The target, an EthD family reductase from Hyphomicrobiales: MHKLIALYNHPADIIQFRQHLEQVHLPLVSKFQNLRAMRHAFDIAGGDNSPYYALVECEFDTRDAMQAALDSPEGAAAAADVPNYAAAGVTILTYEVAAQLRCERFSGDAR

The starting nanobody, numbered sequentially rather than by an antibody scheme: QVQLQESGGGLVQAGGSLRLSCAASGNIKRILYAGWYRQAPGKEREFVAGISHKGLILYADSVKGRFTISRDNAKNTVYLQMNSLKPEDTAVYYCAVIRSVDESSGVWILYWGQGTQVTVSS

Here is the predicted structure of the unmutated complex.
């Protein structure tokens, strides 16, 4: 599993940022053929000095699947949209998931 | 730092042509995307045309067939050839560039030019 995280700096106009991201940008990203899941959040907590207001998380099966999505016409359309709402800046982080540890859930009789 | 210098704007009659240029200087490595945007009085800034580092080209529907984006990598310059201009093309035209700080998908930095006025008279 390979992930892409977009971390957005605090925008000058929060209302315009949230509306554009949800109504325009995320629909463009959802057209990626290789995208398995996408999540977003606003008002993210990172401490007193955090520059980040929002994030978008994208999941792909592999690094090659992610790169193919970014290099596609759909990926170019998403990149072309970034200047419309993210003038304050965005940081893109990508990584391969090293391990998936799951917490056990109680089934009612275990303890 | 990247600096963007736009040029080529002006006054032109409807049906005429203009060629906009956007010359990039400074730390111009790893440009991921360059594009043209425009803003008419009282309207939001809108996408016009863009070119990715892989050479994929995008146009807004309103300019397809009339405008052509191109790139000269040797001059670090992006062009917008604007043909068959209409009064509704009147706007300030802005160049934008997205650069990556390193070779992987790292920090993206967005740069804007100062804008160049295009006025198309009836």
């Amino acid at each position: 599993m390979h992930k892409l995280i977009a971390l957005y700096n605090h925008p000058a106009d929060i209302i315009q940022f949230r509306q554009h991201l949800e109504q325009v940008h995320l629909p463009l990203v959802s057209k990626f053929q290789n995208l398995r899941a996408m999540r977003h959040a606003f008002d993210i907590a990172g401490g007193d000095n955090s520059p980040y207001y929002a994030l978008v998380e994208c999941e792909f099966d592999t690094r090659d699947a992610m790169q193919a999505a970014l290099d596609s016409p759909e990926g170019a359309a998403a990149a072309a949209d970034v200047p419309n709402y993210a003038a304050a800046g965005v940081t893109i982080l990508t990584y391969e998931v090293a391990a998936q540890l799951r917490c056990e859930r109680f089934s009612g009789d275990a303890r | 730092q990247v600096q963007l210098q736009e040029s080529g704007g002006g006054l032109v009659q409807a049906g005429g042509s203009l060629r906009l240029s956007c010359a990039a200087s400074g730390n111009i490595k790893r440009i991921l995307y360059a594009g043209w945007y425009r803003q008419a009085p009282g309207k939001e800034r809108e996408f016009v045309a863009g070119i990715s580092h892989k050479g994929l080209i995008l146009y807004a529907d309103s300019v397809k067939g009339r405008f052509t984006i191109s790139r000269d990598n040797a001059k670090n310059t992006v062009y917008l050839q604007m043909n068959s201009l209409k009064p509704e093309d009147t706007a300030v035209y802005y160049c934008a560039v997205i650069r990556s700080v390193d070779e992987s998908s790292g920090v993206w930095i967005l740069y804007w030019g100062q804008g160049t006025q295009v006025t198309v008279s009836s």

The site is a helical stretch of the target, from Asp71 to Pro83, beside a strand containing Ile92. The binder's CDR1, CDR2 and framework cover the helical part, while CDR3 reaches the strand. All structures and outcomes here are computed, not measured, so real binding may differ.

Binder Leu58, in CDR2, rests on target Ala76. Is Leu58 to Val likely to harm binding?

Result: No, it is predicted to be neutral. Valine touches target Ala76 and Ala77, so a shorter nonpolar group seems to suffice. The starting design remains the current lead.

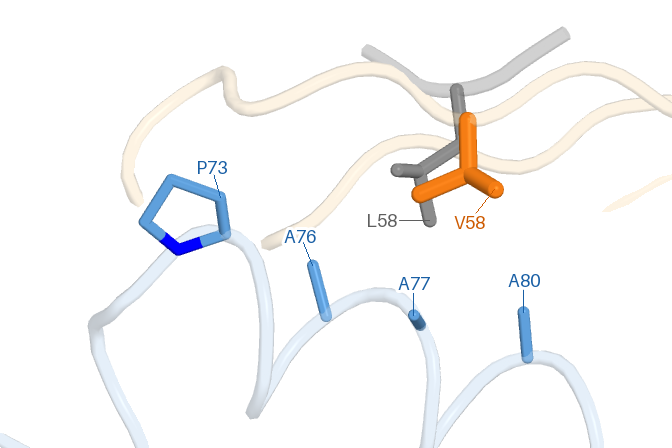
Leu58 to Val near target Ala76 and Ala77, with the old side chain gray, the new orange and the target blue. Throughout, dashed lines are the polar contacts of just the one model drawn; only those that persist from model to model count as bonds in the text.

Do Leu58 to Asp, Gly106 to Tyr and Leu110 to Phe together tighten or loosen the modelled complex? The leucines contact target Ala76 and Pro83, and the glycine grazes target Ile92.

Result: They loosen it, and the model cannot place the binder reliably. Charge or added bulk could be responsible.

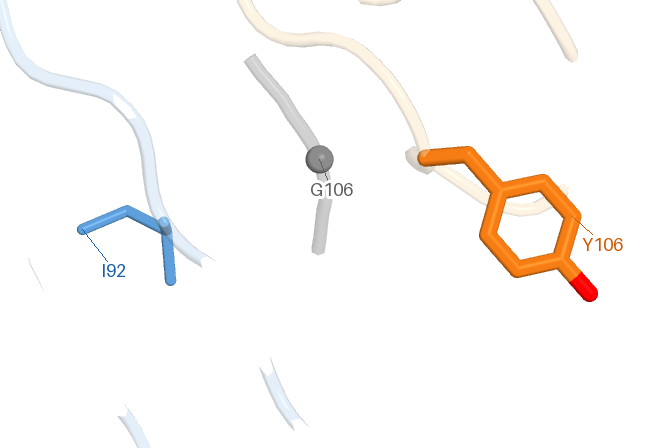
Gly106 to Tyr, overlaid near target Ile92.

Binder Tyr33, in CDR1, lies against target Ala80. How does Tyr33 to Arg fare against the current lead?

Result: Far worse in the prediction, with no dependable pose. An aromatic ring probably suits this alanine-rich surface better than a flexible, charged chain.

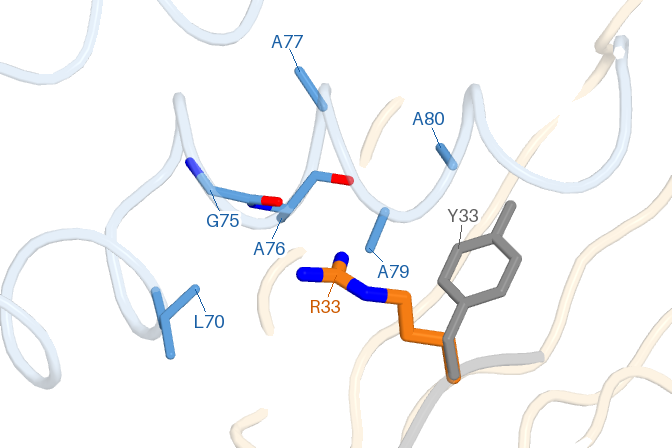
Tyr33 to Arg, overlaid near target Ala76, Ala79 and Ala80.

In CDR2, Lys54 touches target Asp71, Leu56 touches Ser72 and Ala76, and Leu58 touches Ala76. What would you expect from Lys54 to Asp, Leu56 to Phe and Leu58 to Glu?

Result: Much weaker predicted binding and an uncertain placement. Acids near target Asp71 and the nonpolar helix face may be unwelcome, though no mutation is isolated.

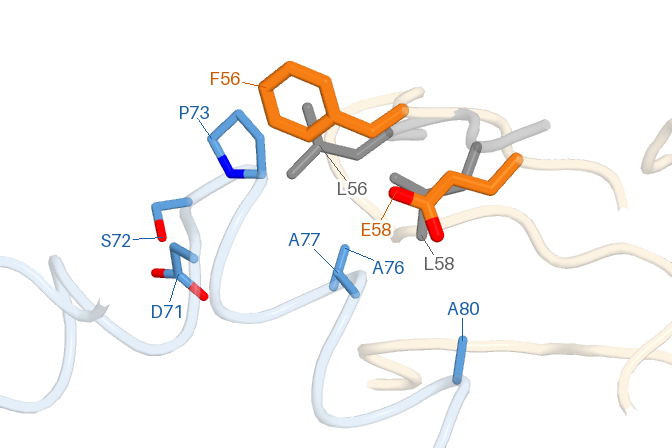
Leu56 to Phe and Leu58 to Glu beside target Ser72, Pro73 and Ala76.

Suppose we keep only improvements. Does a mutant with Leu58 to Ile, Ser105 to Lys and Leu110 to Arg qualify? The leucines sit on target Ala76 and Pro83, while the serine brushes target Ile92, Leu93 and Thr94.

Result: It does not; predicted binding falls sharply and no pose is trustworthy. Charge against Pro83 is one possible cause.

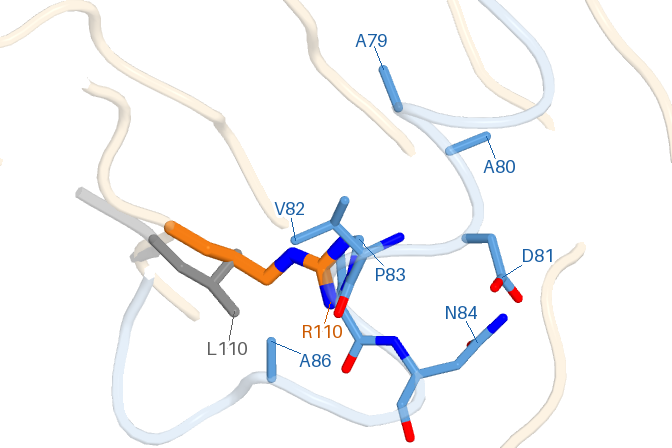
Leu110 to Arg, overlaid near target Val82 and Pro83.

Binder Trp108, in CDR3, leans on target Ile92. What affinity change is expected from Trp108 to Glu?

Result: None to speak of in the model, so the lead stands. Glutamate still touches Ile92 and adds a backbone-to-backbone hydrogen bond with it, while binder Tyr33 gains target Ala79. The large ring appears dispensable.

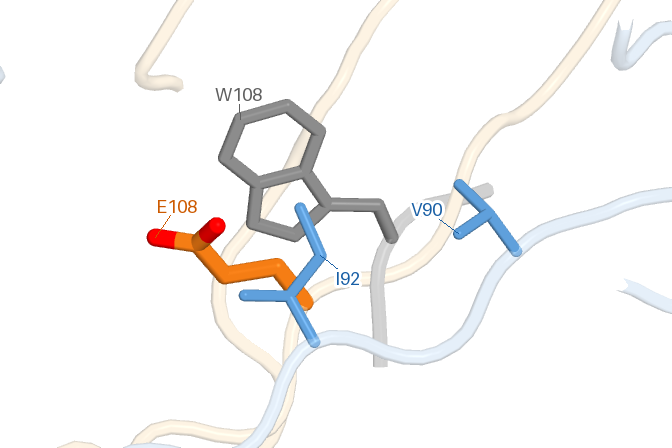
Trp108 to Glu near target Val90 and Ile92.

Are Tyr33 to Lys, Leu56 to Phe and Gly106 to His likely to be harmful together? Tyr33 meets target Ala80, Leu56 meets Ser72 and Ala76, and Gly106 just reaches Ile92.

Result: Yes, severely so in the model, which finds no convincing pose. Losing Tyr33 may be enough, as with arginine, but the other mutations could contribute.

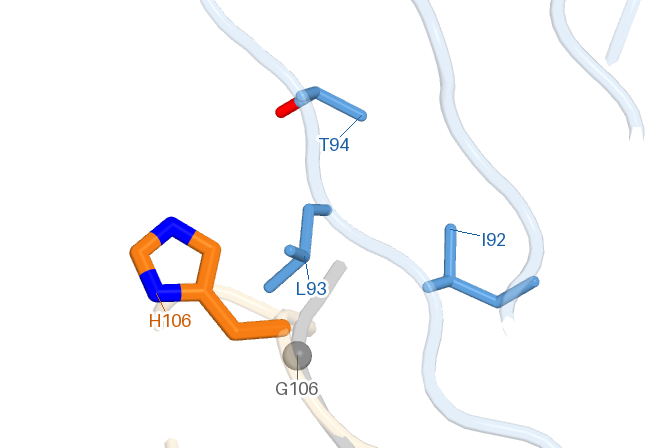
Gly106 to His, overlaid near target Ile92, Leu93 and Thr94.

Do Lys54 to Val, Leu58 to Phe and Ile98 to Gln tighten or loosen the modelled complex? Lys54 contacts target Asp71, Leu58 contacts Ala76, and Ile98 skims Ala79 and Val82.

Result: They loosen it greatly, leaving the pose unresolved. Crowding at 58 or polarity at 98 might explain this.

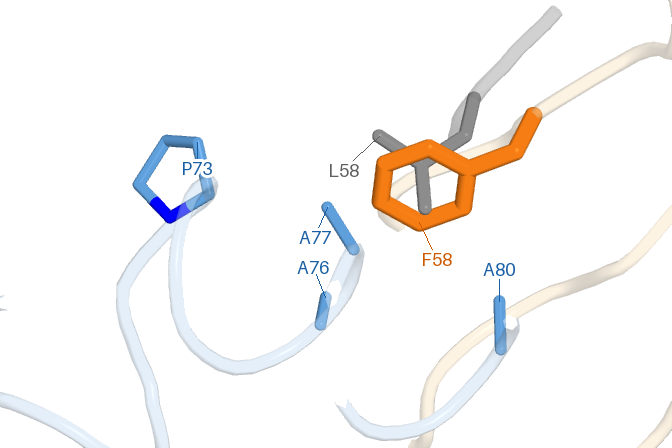
Leu58 to Phe near target Pro73, Ala76 and Ala77.

How does Trp108 to His fare, replacing the ring that lies on target Ile92?

Result: It is predicted to fare better and becomes the current lead. His108 forms a backbone hydrogen bond with Ile92, binder Tyr33 reaches target Ala79, and binder Gly106 now hydrogen-bonds through its backbone to target Thr94. Glutamate also made the first two gains, so closer pairing with the strand at Thr94 may be the difference.

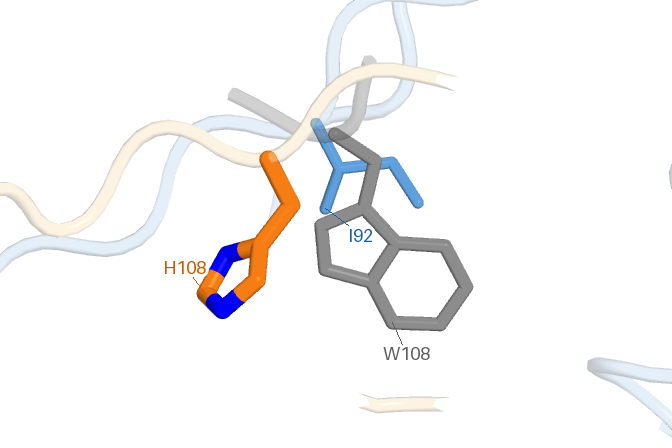
Trp108 to His beside target Ile92, with the binders superposed.

With His108 in place, Tyr33 covers target Ala79 and Ala80. What would you expect Tyr33 to Arg to do now?

Result: It greatly weakens predicted binding, again without a reliable pose. The CDR3 gain apparently cannot replace the ring's packing.

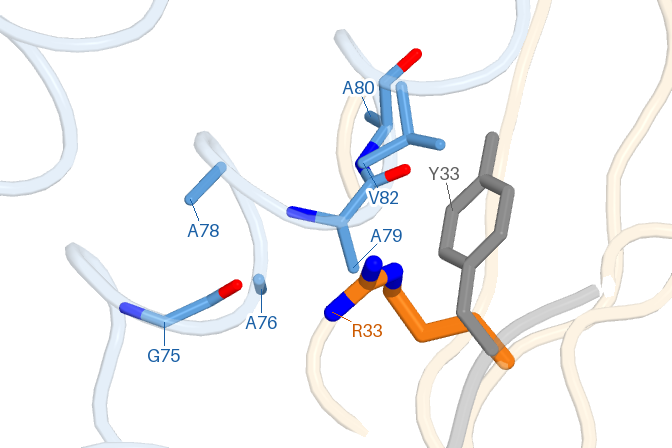
Tyr33 to Arg, overlaid near target Ala79, Ala80 and Val82.

Binder Gly106 uses its backbone to bond with target Thr94. Does Gly106 to Asn qualify as an improvement?

Result: It does; predicted binding rises, and this mutant becomes the current lead. The bonds to Thr94 are unchanged, so they do not explain the gain. Asparagine may steady the loop.

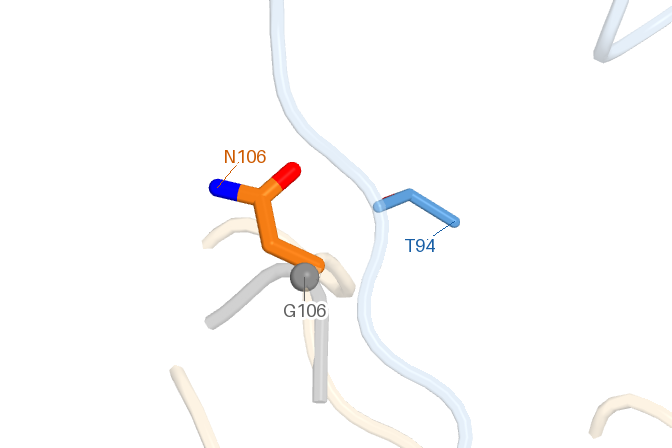
Gly106 to Asn beside target Thr94.

Binder Leu110 now nestles against target Pro83 and Val90 and shares a backbone hydrogen bond with Val90. What affinity change is expected from Leu110 to Lys?

Result: A large predicted decrease, with no credible placement. Burying a charge between these nonpolar residues is probably costly.

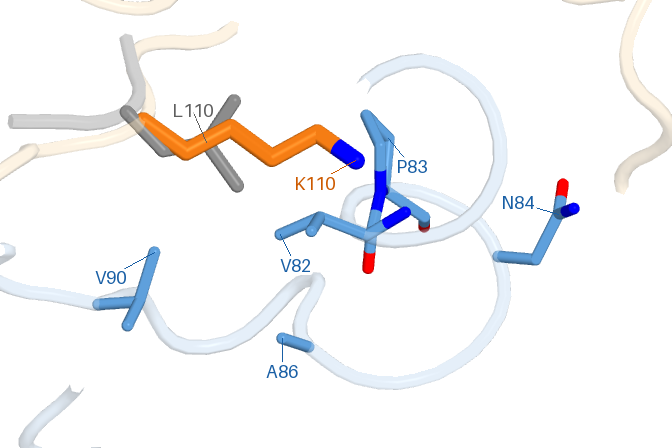
Leu110 to Lys, overlaid near target Pro83 and Val90.

Are Leu32 to Ala, Lys54 to Ala and Leu56 to Ile likely to harm binding? Leu32 has no lasting target contact, Lys54 touches target Asp71, and Leu56 touches Ser72, Pro73 and Ala76.

Result: No, they are predicted to help, and all three pass into the current lead. Ala54 and Ile56 keep the same partners, and Ala32 still has none. The contacts reveal neither the reason nor which mutation matters, but 54 evidently need not be positive.

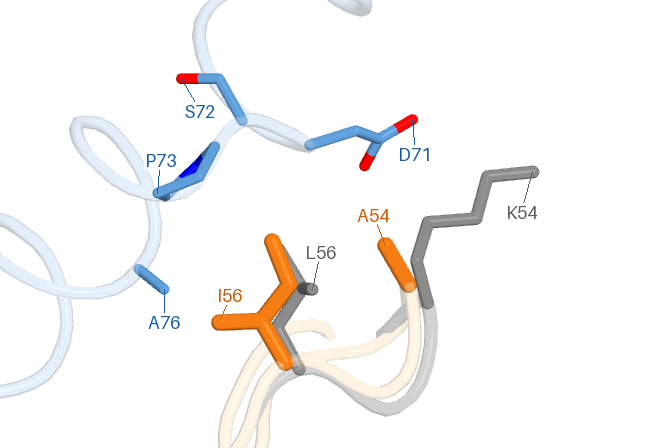
Leu56 to Ile and Lys54 to Ala near target Asp71, Ser72, Pro73 and Ala76.

In CDR3, Ser100 has no stable target contact, the Ser104 backbone bonds to target Arg63, and Val107 rests on target Leu93. Do Ser100 to Arg, Ser104 to Asn and Val107 to Ile tighten or loosen the modelled complex?

Result: They loosen it. Ile107 keeps Leu93 and Arg100 finds no steady partner, but Asn104 loses Arg63 and binder Asn106 loses a hydrogen bond to target Thr94. The loop may have shifted.

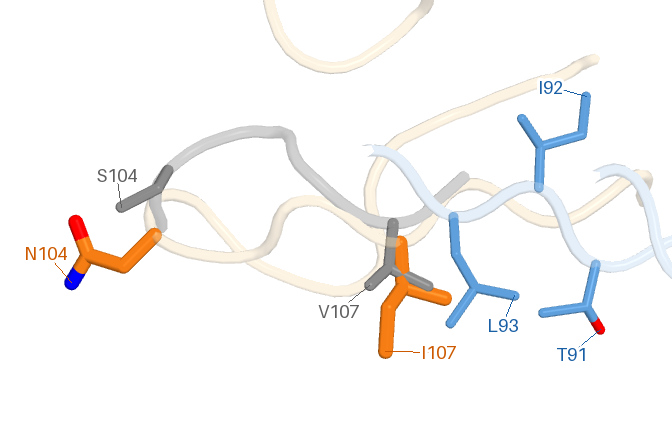
Val107 to Ile and Ser104 to Asn near target Thr91, Ile92 and Leu93.

How does Ser100 to Arg fare alone, at a position with no regular target partner?

Result: Worse in the prediction. Arginine gains no contact, and the same Asn106 bond to target Thr94 disappears. This suggests an indirect effect on loop shape, which could also account for the previous mutant.

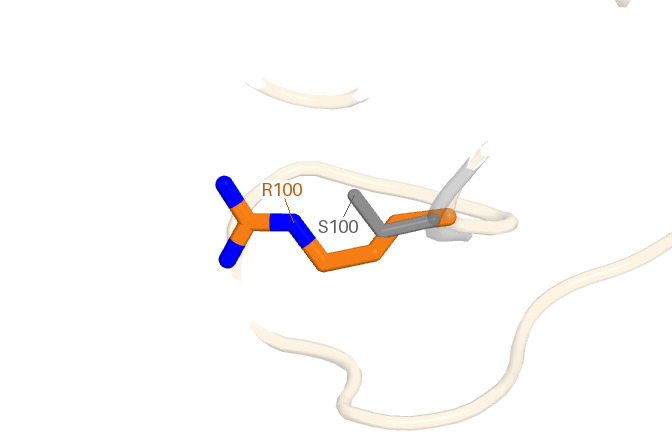
Ser100 to Arg, with no target residue close enough to draw.

What would you expect from Leu110 to Val, shortening the side chain that spans target Pro83 and Val90?

Result: Much weaker predicted binding. Valine keeps Pro83 but loses both packing and backbone bonding with Val90, and binder Trp112 lets go of target Ala87. New contacts from binder Leu58 to Ala77 and His108 to Ile92 do not compensate. This position seems to need reach as well as nonpolar character.

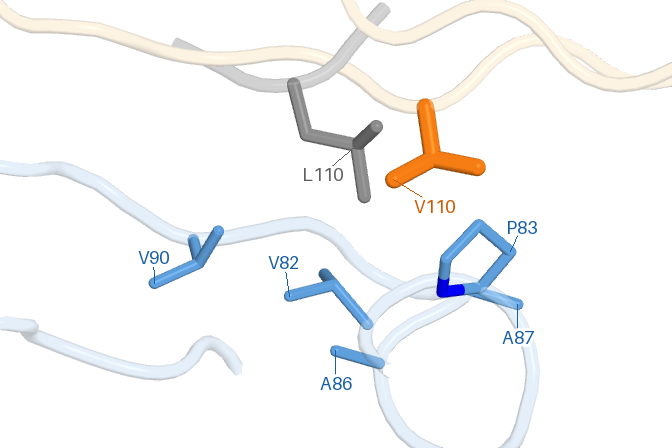
Leu110 to Val near target Pro83, Ala87 and Val90.

The best design carries Leu32 to Ala, Lys54 to Ala, Leu56 to Ile, Gly106 to Asn and Trp108 to His. It is predicted to bind far better than the start, with a confidently modelled interface.

Its sequence: QVQLQESGGGLVQAGGSLRLSCAASGNIKRIAYAGWYRQAPGKEREFVAGISHAGIILYADSVKGRFTISRDNAKNTVYLQMNSLKPEDTAVYYCAVIRSVDESSNVHILYWGQGTQVTVSS

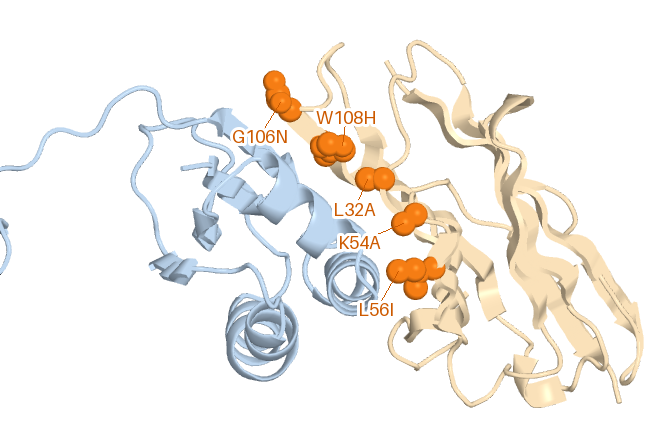
The final complex, with the target pale blue, the binder pale orange and the changed side chains as orange spheres.

What does this target want? On its helical face, the predictions favor nonpolar packing: binder Tyr33 over Ala79 and Ala80, Phe47 on Ala80, and Tyr37 bonding to the Ala80 backbone and touching Pro83. In CDR2 they favor alanine at 54 and isoleucine at 56, tested only together with Ala32, and leucine or valine at 58.

Along the target's strand, they favor backbone pairing: binder Asn106 with Thr94, His108 with Ile92 and Leu110 with Val90. Asn106 also bonds to target Arg63 in the final model, while Leu110 and Trp112 cover target Pro83. The predictions argue against positive charge at 33 or 110, shortening Leu110 to valine, and arginine at 100, even though that position makes no steady contact with the target.